The target is a DUF427 domain-containing protein: MKAIWNNTIIADSNDIVEVEGNAYFPASAVKQEYLVESPTTSTCPWKGTARYYSLQVEGAENKDAAWYYPEPSQEAASIRGRVAFWKGVEIKE

The starting binder is an antibody Fv: VH: QVQLVQSGAEVKKPGASVKVSCKASGYTFTDFHMHWVRQAPGQGLEWMGYIIPGSGSAKYNEKFKGKATMTSDTSASTAYMELSSLRSDDTAVYYCARKLPDPSSAFGYWGQGTTVTVSS VL: DIVMTQSPSTLSASVGDRVTITCKASQSILRVLAWYQQKPGKAPKLLISDASSLESGVPSRFSGSGSGTEFTLTISSLQPDDFATYFCQQYLKSPYTFGQGTKLEIK

Backbone model:
């Protein structure tokens, strides 16, 4: 399964955890050169607090297009540190 | 502003097929899965599966494998569901639906529904 | 599959009544439960997500509670617009499953 944005593969793995219809990639499968740290957070009542990355590809930016849970609840332990994508990031096969 | 507009009602004979469309607007079509939900007359709701726009990968509720085929056309921002080998018990209203963004993933947006009637 | 069971199947009530609809899951779904309202000939409308989070534009007389396997939807003072069928849904794990519905009728 691939995450693609701006005609560029951001992540590629067949080790996906799917929760609430979101594909969570292993952090190691995400190309770090495209990630920019973001101060944005959000809190899910059952998963915990999400942190975000923006994507930067060839001068283009997609703000807060990736999220992860560094310290998820016990119930969401399977997605710990895994990265999910939205905001125009295409998820293929 | 998010809108899901489905194709019109269909009347089919047993053994035929039907293709229902769901045109999305007000958001980037490839950002979200498109789900399909069935409601037989006087019955509850059944989740049928989803299509991942762009990739073309689909996930099916096992109950509908072999009956339903879900596809999409990203250039038209349209999802499709085809039902094959129609039987009278396929008579239902078929909805397309989209989830809310994370962290809330319930179905916040629904098409108006497409009534498919299978009768001899 | 996670089975969602609603009670009652039909509820008769008058305008101004307080009503409660219950939903039971066959295994824990944490708080990953939604409530929908459906009127005849219309698509379902999301009322509540994550068991208790009221959706924008939904009147405050609607509330949800519960976690694990038992959940409730409460309408504190029934209005004429509230006569409809109500469904719960779990969305923790696929296949996502709905309760069979509760039809709320005018007495």
């Amino acid at each position: 399964m691939k995450a693609i944005w701006n005609n560029t593969i951001i992540a590629d793995s067949n080790d996906i955890v799917e929760v609430e219809g979101n594909a969570y990639f292993p952090a190691s499968a995400v190309k770090q050169e495209y990630l920019v740290e973001s101060p944005t957070t959000s809190t899910c009542p059952w998963k915990g607090t999400a942190r975000y990355y923006s994507l930067q590809v060839e001068g283009a930016e997609n703000k807060d297009a990736a999220w992860y849970y560094p310290e998820p609840s016990q119930e969401a332990a399977s997605i710990r540190g895994r990265v999910a994508f939205w905001k125009g990031v295409e998820i293929k096969e | 502003q998010v809108q899901l507009v489905q194709s019109g009602a269909e009347v089919k004979k047993p053994g035929a097929s039907v293709k229902v469309s769901c045109k999305a607007s007000g958001y980037t079509f490839t950002d979200f899965h498109m789900h399909w939900v069935r409601q037989a007359p006087g019955q509850g709701l059944e989740w049928m599966g989803y299509i991942i726009p762009g990739s073309g990968s689909a996930k099916y509720n096992e109950k509908f494998k072999g009956k339903a085929t879900m596809t999409s056309d990203t250039s038209a921002s349209t999802a499709y569901m085809e039902l094959s080998s129609l039987r009278s018990d396929d008579t239902a209203v078929y909805y397309c639906a989209r989830k809310l963004p994370d962290p809330s993933s319930a179905f916040g947006y629904w098409g108006q529904g497409t009534t498919v009637t299978v009768s001899s | 599959d996670i089975v969602m069971t609603q009670s009652p199947s039909t509820l008769s009530a008058s305008v101004g009544d307080r009503v409660t609809i219950t939903c039971k899951a066959s295994q824990s779904i944490l708080r990953v439960l939604a409530w929908y309202q459906q009127k005849p000939g219309k698509a379902p409308k999301l009322l509540i997500s994550d068991a208790s989070s009221l959706e924008s534009g939904v009147p405050s007389r609607f509330s949800g509670s519960g976690s694990g396997t038992e959940f409730t939807l409460t309408i504190s003072s029934l209005q004429p617009d509230d006569f409809a069928t109500y469904f719960c849904q779990q969305y923790l794990k696929s296949p996502y499953t709905f309760g069979q519905g509760t039809k709320l009728e005018i007495k």

Numbering runs sequentially along each chain. Binder residues are labelled heavy or light, and the rest are the target's. The site includes an acidic stretch around E18 and E20, a loop carrying P45 and W46, and the segment from W86 to K92. All structures and binding outcomes here are computed, not measured. Each variant is compared with the reference, the best design so far.

With heavy S55R, predicted affinity for the target is maintained. This CDR-H2 serine rests against K92, while arginine rests against E90. The opposite charges look compatible, but no salt bridge appears, and the starting design remains the reference.

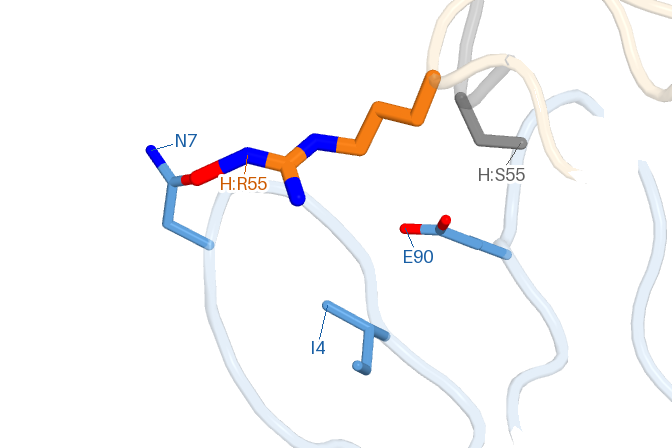
Heavy S55R with target I4, N7 and E90, showing the old side chain in gray, the new in orange and target residues in blue. These views use one predicted model apiece and draw its polar contacts as dashes; the description keeps to bonds found in a majority of the models.

Here's the deal with light L30D: it is predicted to bind worse. The CDR-L1 leucine lies against W46 and E75, and the variant has no reliable pose. A carboxylate plausibly suits neither the aromatic ring nor the acidic neighbor.

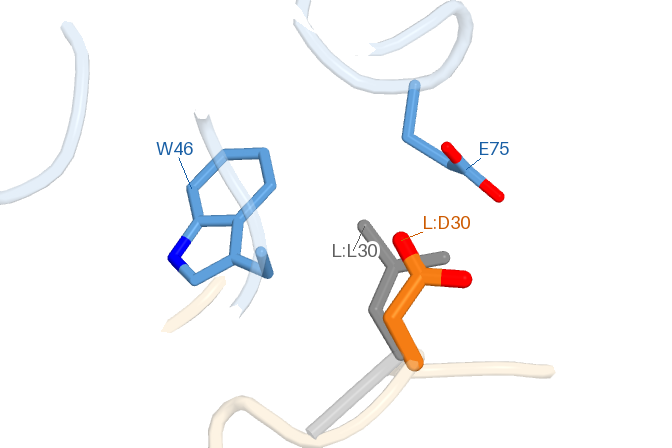
Light L30D with target W46 and E75.

Light R31E probably leaves the binder holding less tightly, according to the prediction. The CDR-L1 arginine only grazes P45, and the variant's placement is uncertain, so contacts explain little. Reversing the charge may be costly near acidic E75.

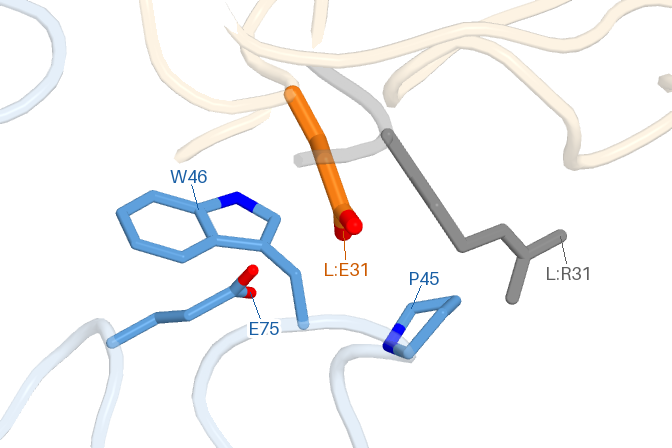
Light R31E with target P45, W46 and E75.

Light L92R yields a binder predicted to match the reference. In CDR-L3, leucine's packing on W46 gives way to a backbone hydrogen bond with E20. Meanwhile, light R31 meets W46 and forms a salt bridge with E75, and light Y96 meets G21, perhaps offsetting the loss. Leucine stays.

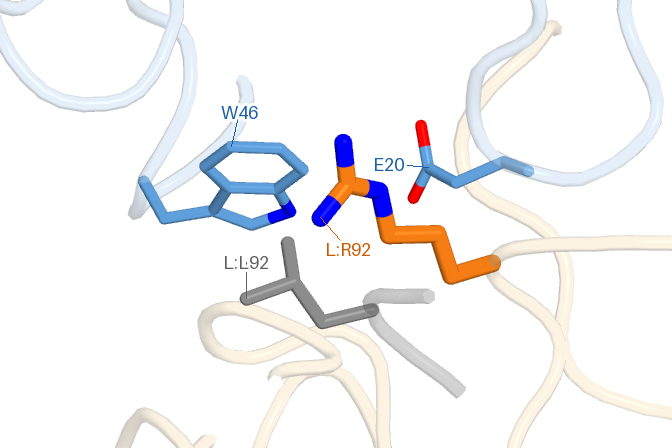
Light L92R with target E20 and W46.

Computed affinity decreases following heavy D31K. This CDR-H1 aspartate sits against K87 and hydrogen bonds to the G88 backbone. The variant cannot be placed confidently, but lysine would likely forfeit that bond and bring positive charge beside K87.

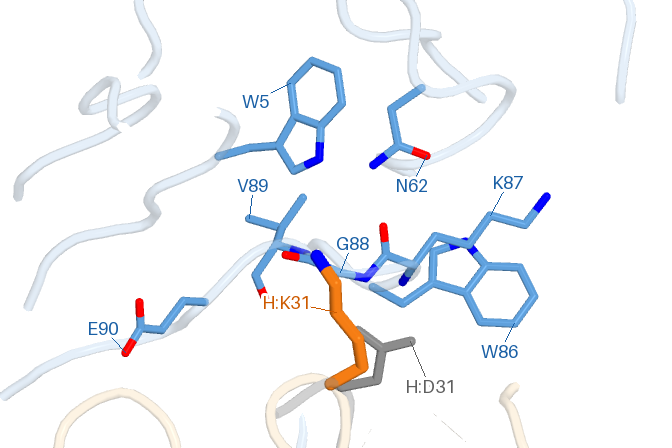
Heavy D31K with target residues including W86, K87 and G88.

As for light V32F, it binds worse in the model. The compact CDR-L1 valine fits against W46, whereas phenylalanine gives no dependable pose. Both are hydrophobic, so the ring may simply be too large for the space.

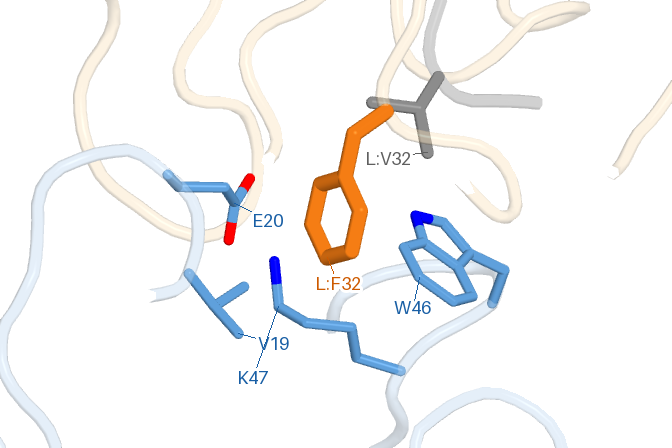
Light V32F with target V19, E20, W46 and K47.

Heavy K59H is expected to leave binding about as tight. The CDR-H2 lysine's salt bridge with E18 disappears, and histidine merely brushes I91. A new hydrogen bond from the heavy P103 backbone to N22 may compensate. The reference keeps lysine.

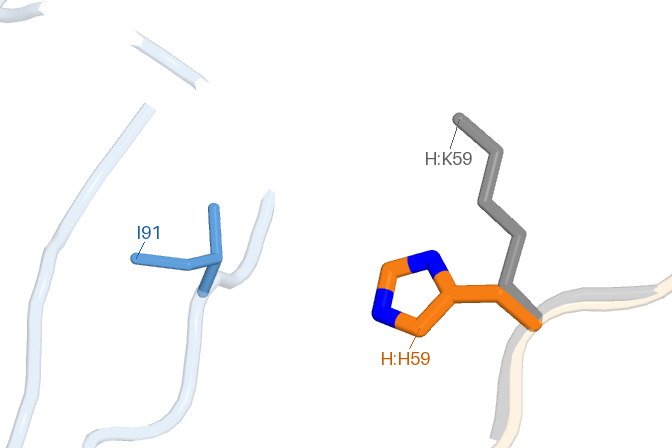
Heavy K59H with target I91.

Heavy D102K yields a looser binder in the prediction. This CDR-H3 aspartate hardly touches W67, and the variant's pose is unresolved, so direct contacts don't explain the drop. Aspartate may help set the loop's shape.

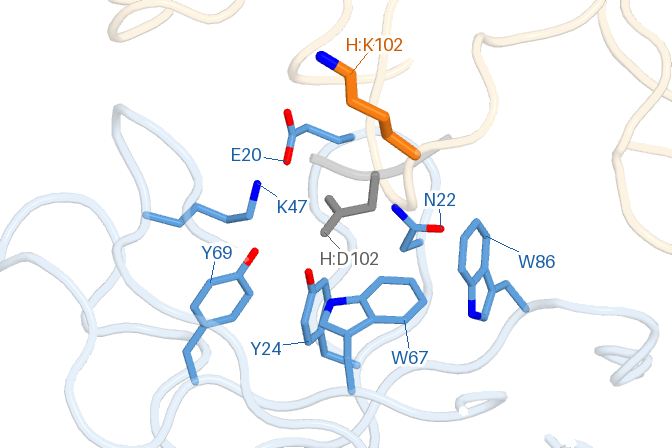
Heavy D102K with target residues including K47, W67 and W86.

Following heavy F32Y, predicted affinity increases. The CDR-H1 phenylalanine has no stable target contact, but tyrosine packs against W86, and light R31 gains a salt bridge with E75. The added hydroxyl may favor a ring position that meets the tryptophan. This variant becomes the reference.

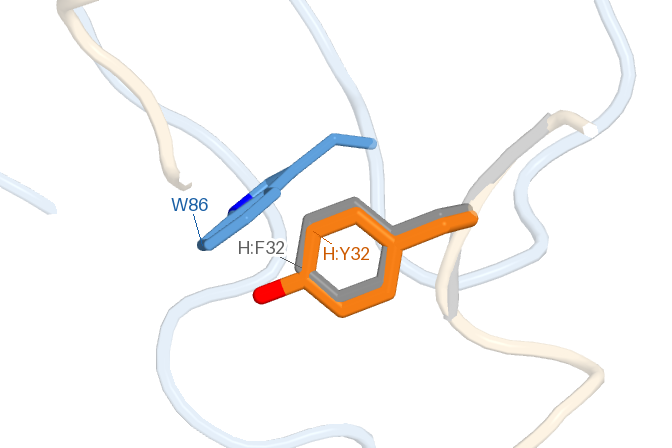
Heavy F32Y with target W86.

Here's the story with light L30N: modelled binding is about the same. Asparagine lies against W46 as leucine does. Since the similarly sized aspartate fares worse on the earlier reference, negative charge looks more troublesome here than polarity. Leucine is retained.

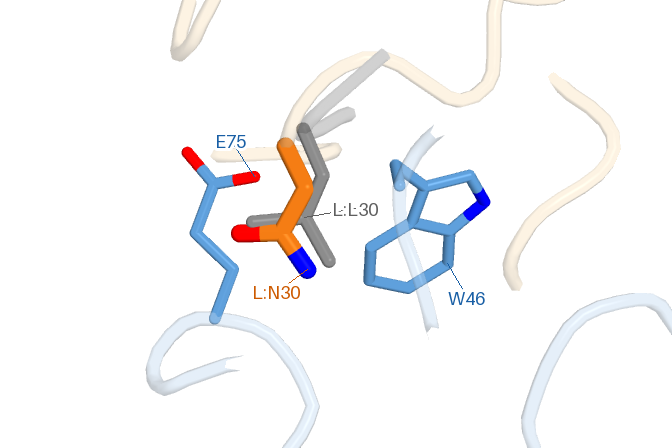
Light L30N with target W46 and E75.

Light Y96F is predicted to leave the binder gripping more tightly. The CDR-L3 tyrosine skims E20 and G21, while phenylalanine settles against both. Heavy S57 also meets E90, and light S94 hydrogen bonds to E18. Removing the hydroxyl may let the ring sit closer without burying a polar group. The replacement joins heavy F32Y in the reference.

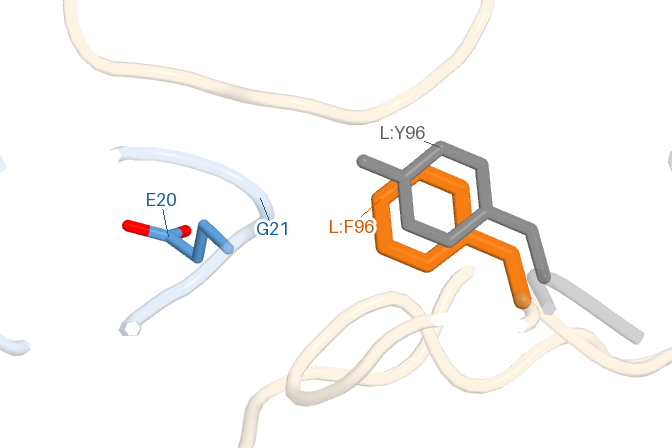
Light Y96F with target E20 and G21.

Heavy K99V, applied to this binder, yields roughly equivalent computed binding. The CDR-H3 lysine hydrogen bonds to the E20 backbone, while valine makes no lasting contact. That bond seems dispensable, though the reference is unchanged.

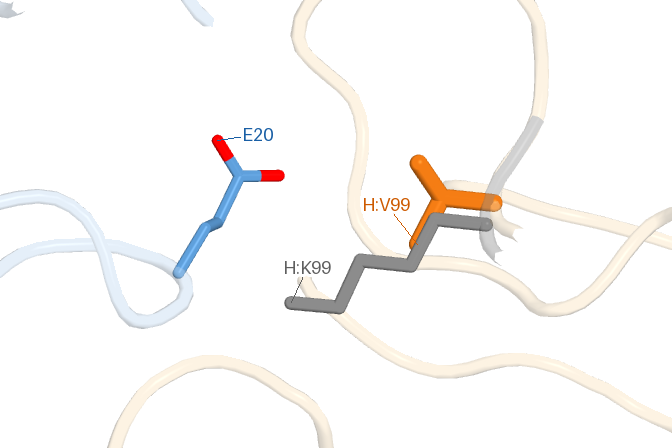
Heavy K99V with target E20.

Predicted affinity holds steady after light S94R. In CDR-L3, serine's hydrogen bond to E18 becomes a salt bridge, with added packing on G21 and between light D50 and P45. The cost of ordering and desolvating arginine may cancel these gains, and serine stays.

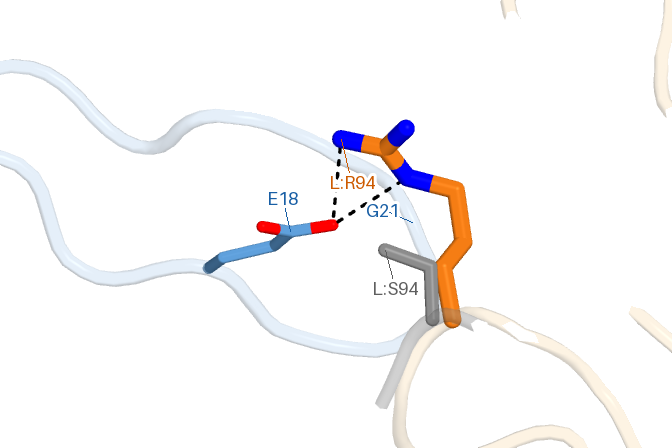
Light S94R with target E18 and G21.

The heavy S105N variant binds about the same in the model. The CDR-H3 serine leans on E20, and asparagine keeps that contact while hydrogen bonding to E20 and N22. Those bonds may only replace ones to water. It is not carried forward.

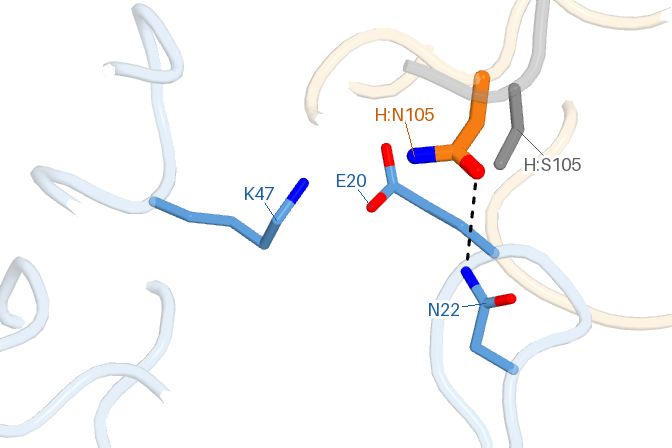
Heavy S105N with target E20, N22 and K47.

Light S53L is expected to leave binding much as it is. Serine and leucine both just graze P45 from CDR-L2, so the extra hydrophobic surface apparently finds little to cover. The reference stands.

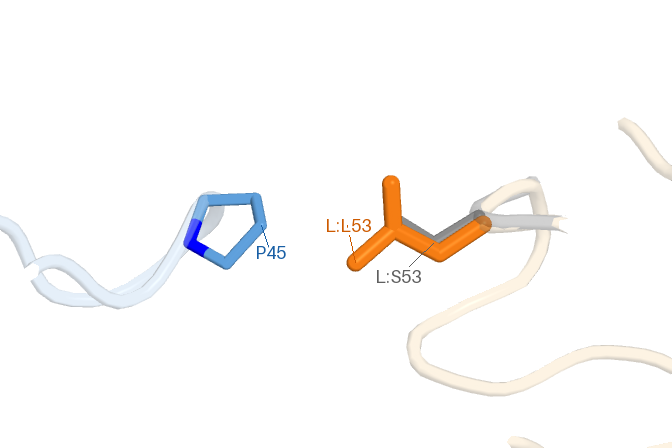
Light S53L with target P45.

Heavy P101R yields a far tighter predicted binder and becomes the reference. The CDR-H3 proline has no persistent target contact, and arginine only brushes W86. Elsewhere, heavy P103 packs against W86, heavy S104 hydrogen bonds to N22, and light D50 meets P45 and no longer sits near the like charge of E20. Heavy K99 loses its bond to E20, and light R31 its salt bridge with E75. Proline restricts the backbone, so its removal may let the loop fit better, though arginine's own contribution is unclear.

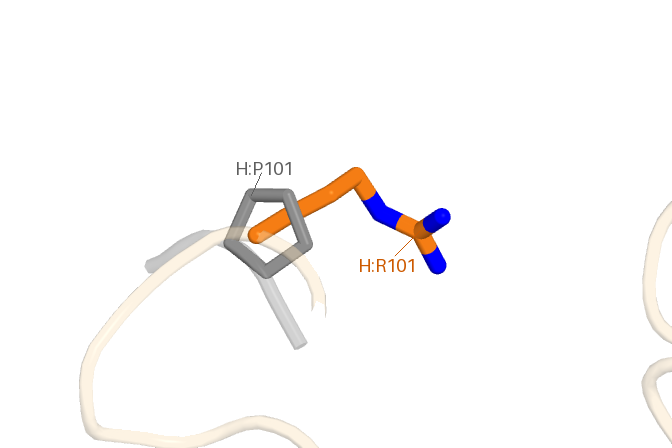
Heavy P101R, with no target residue close enough to draw.

Computed affinity falls with heavy D102G. Aspartate now rests against W86, which glycine scarcely reaches. The backbone hydrogen bond between heavy D31 and K87 also goes, as does the bond from heavy S104 to E20. With lysine also unfavorable earlier, aspartate plausibly supports a loop shape that neither replacement preserves.

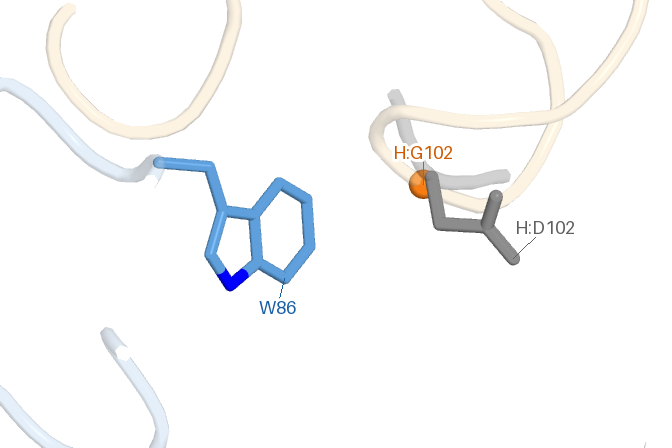
Heavy D102G with target W86.

Here's the deal with light S94G: predicted binding is about the same. Glycine gives up serine's hydrogen bond to E18 and makes no steady contact. Arginine is also neutral here, suggesting that this link to E18 adds little. Serine remains.

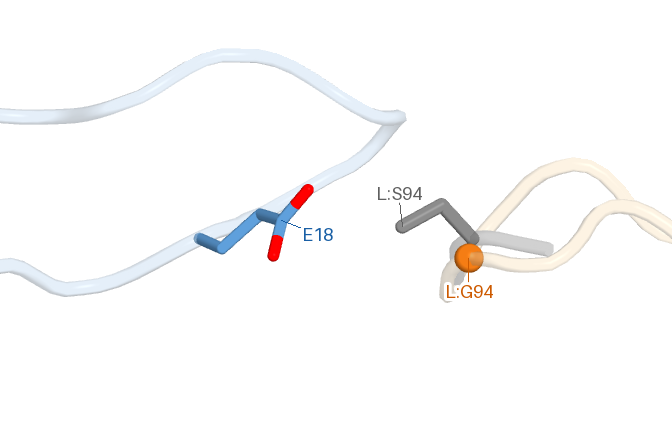
Light S94G with target E18.

The best design combines heavy F32Y, heavy P101R and light Y96F, and is predicted to bind far better than the start, with a confidently modelled interface: VH: QVQLVQSGAEVKKPGASVKVSCKASGYTFTDYHMHWVRQAPGQGLEWMGYIIPGSGSAKYNEKFKGKATMTSDTSASTAYMELSSLRSDDTAVYYCARKLRDPSSAFGYWGQGTTVTVSS VL: DIVMTQSPSTLSASVGDRVTITCKASQSILRVLAWYQQKPGKAPKLLISDASSLESGVPSRFSGSGSGTEFTLTISSLQPDDFATYFCQQYLKSPFTFGQGTKLEIK

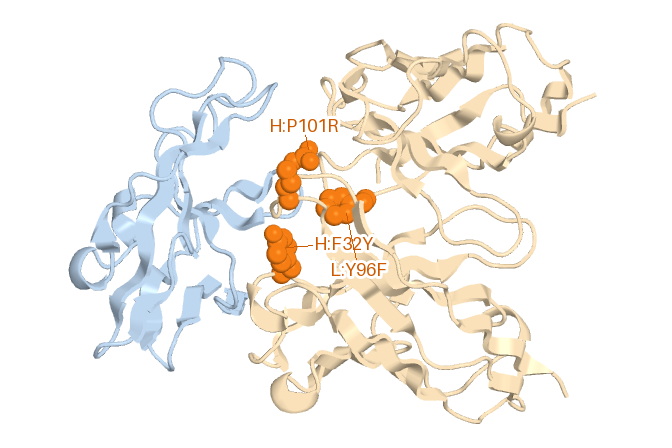
The final complex, with the target in pale blue, the binder in pale orange and side chains that differ from the start as orange spheres.

So what does this target want? Around W86, the predictions favor tyrosine at heavy 32, aspartate at heavy 102, and aspartate at heavy 31 beside K87. They strongly favor arginine over proline at heavy 101, possibly because heavy P103 and heavy S104 can then settle against W86 and N22. On the light chain, they favor phenylalanine at 96 against E20 and G21, with compact valine at 32 and an uncharged side chain at 30 against W46. Light R31, which contacts the P45 backbone and W46, is also worth keeping.

The predictions argue against acidic residues at light 30 and 31, a bulky ring at light 32, lysine at heavy 31, and lysine or glycine at heavy 102. Heavy 55, 59, 99 and 105 and light 53, 92 and 94 tolerate the replacements tried without benefiting, so an extra hydrogen bond or salt bridge does not by itself promise tighter predicted binding.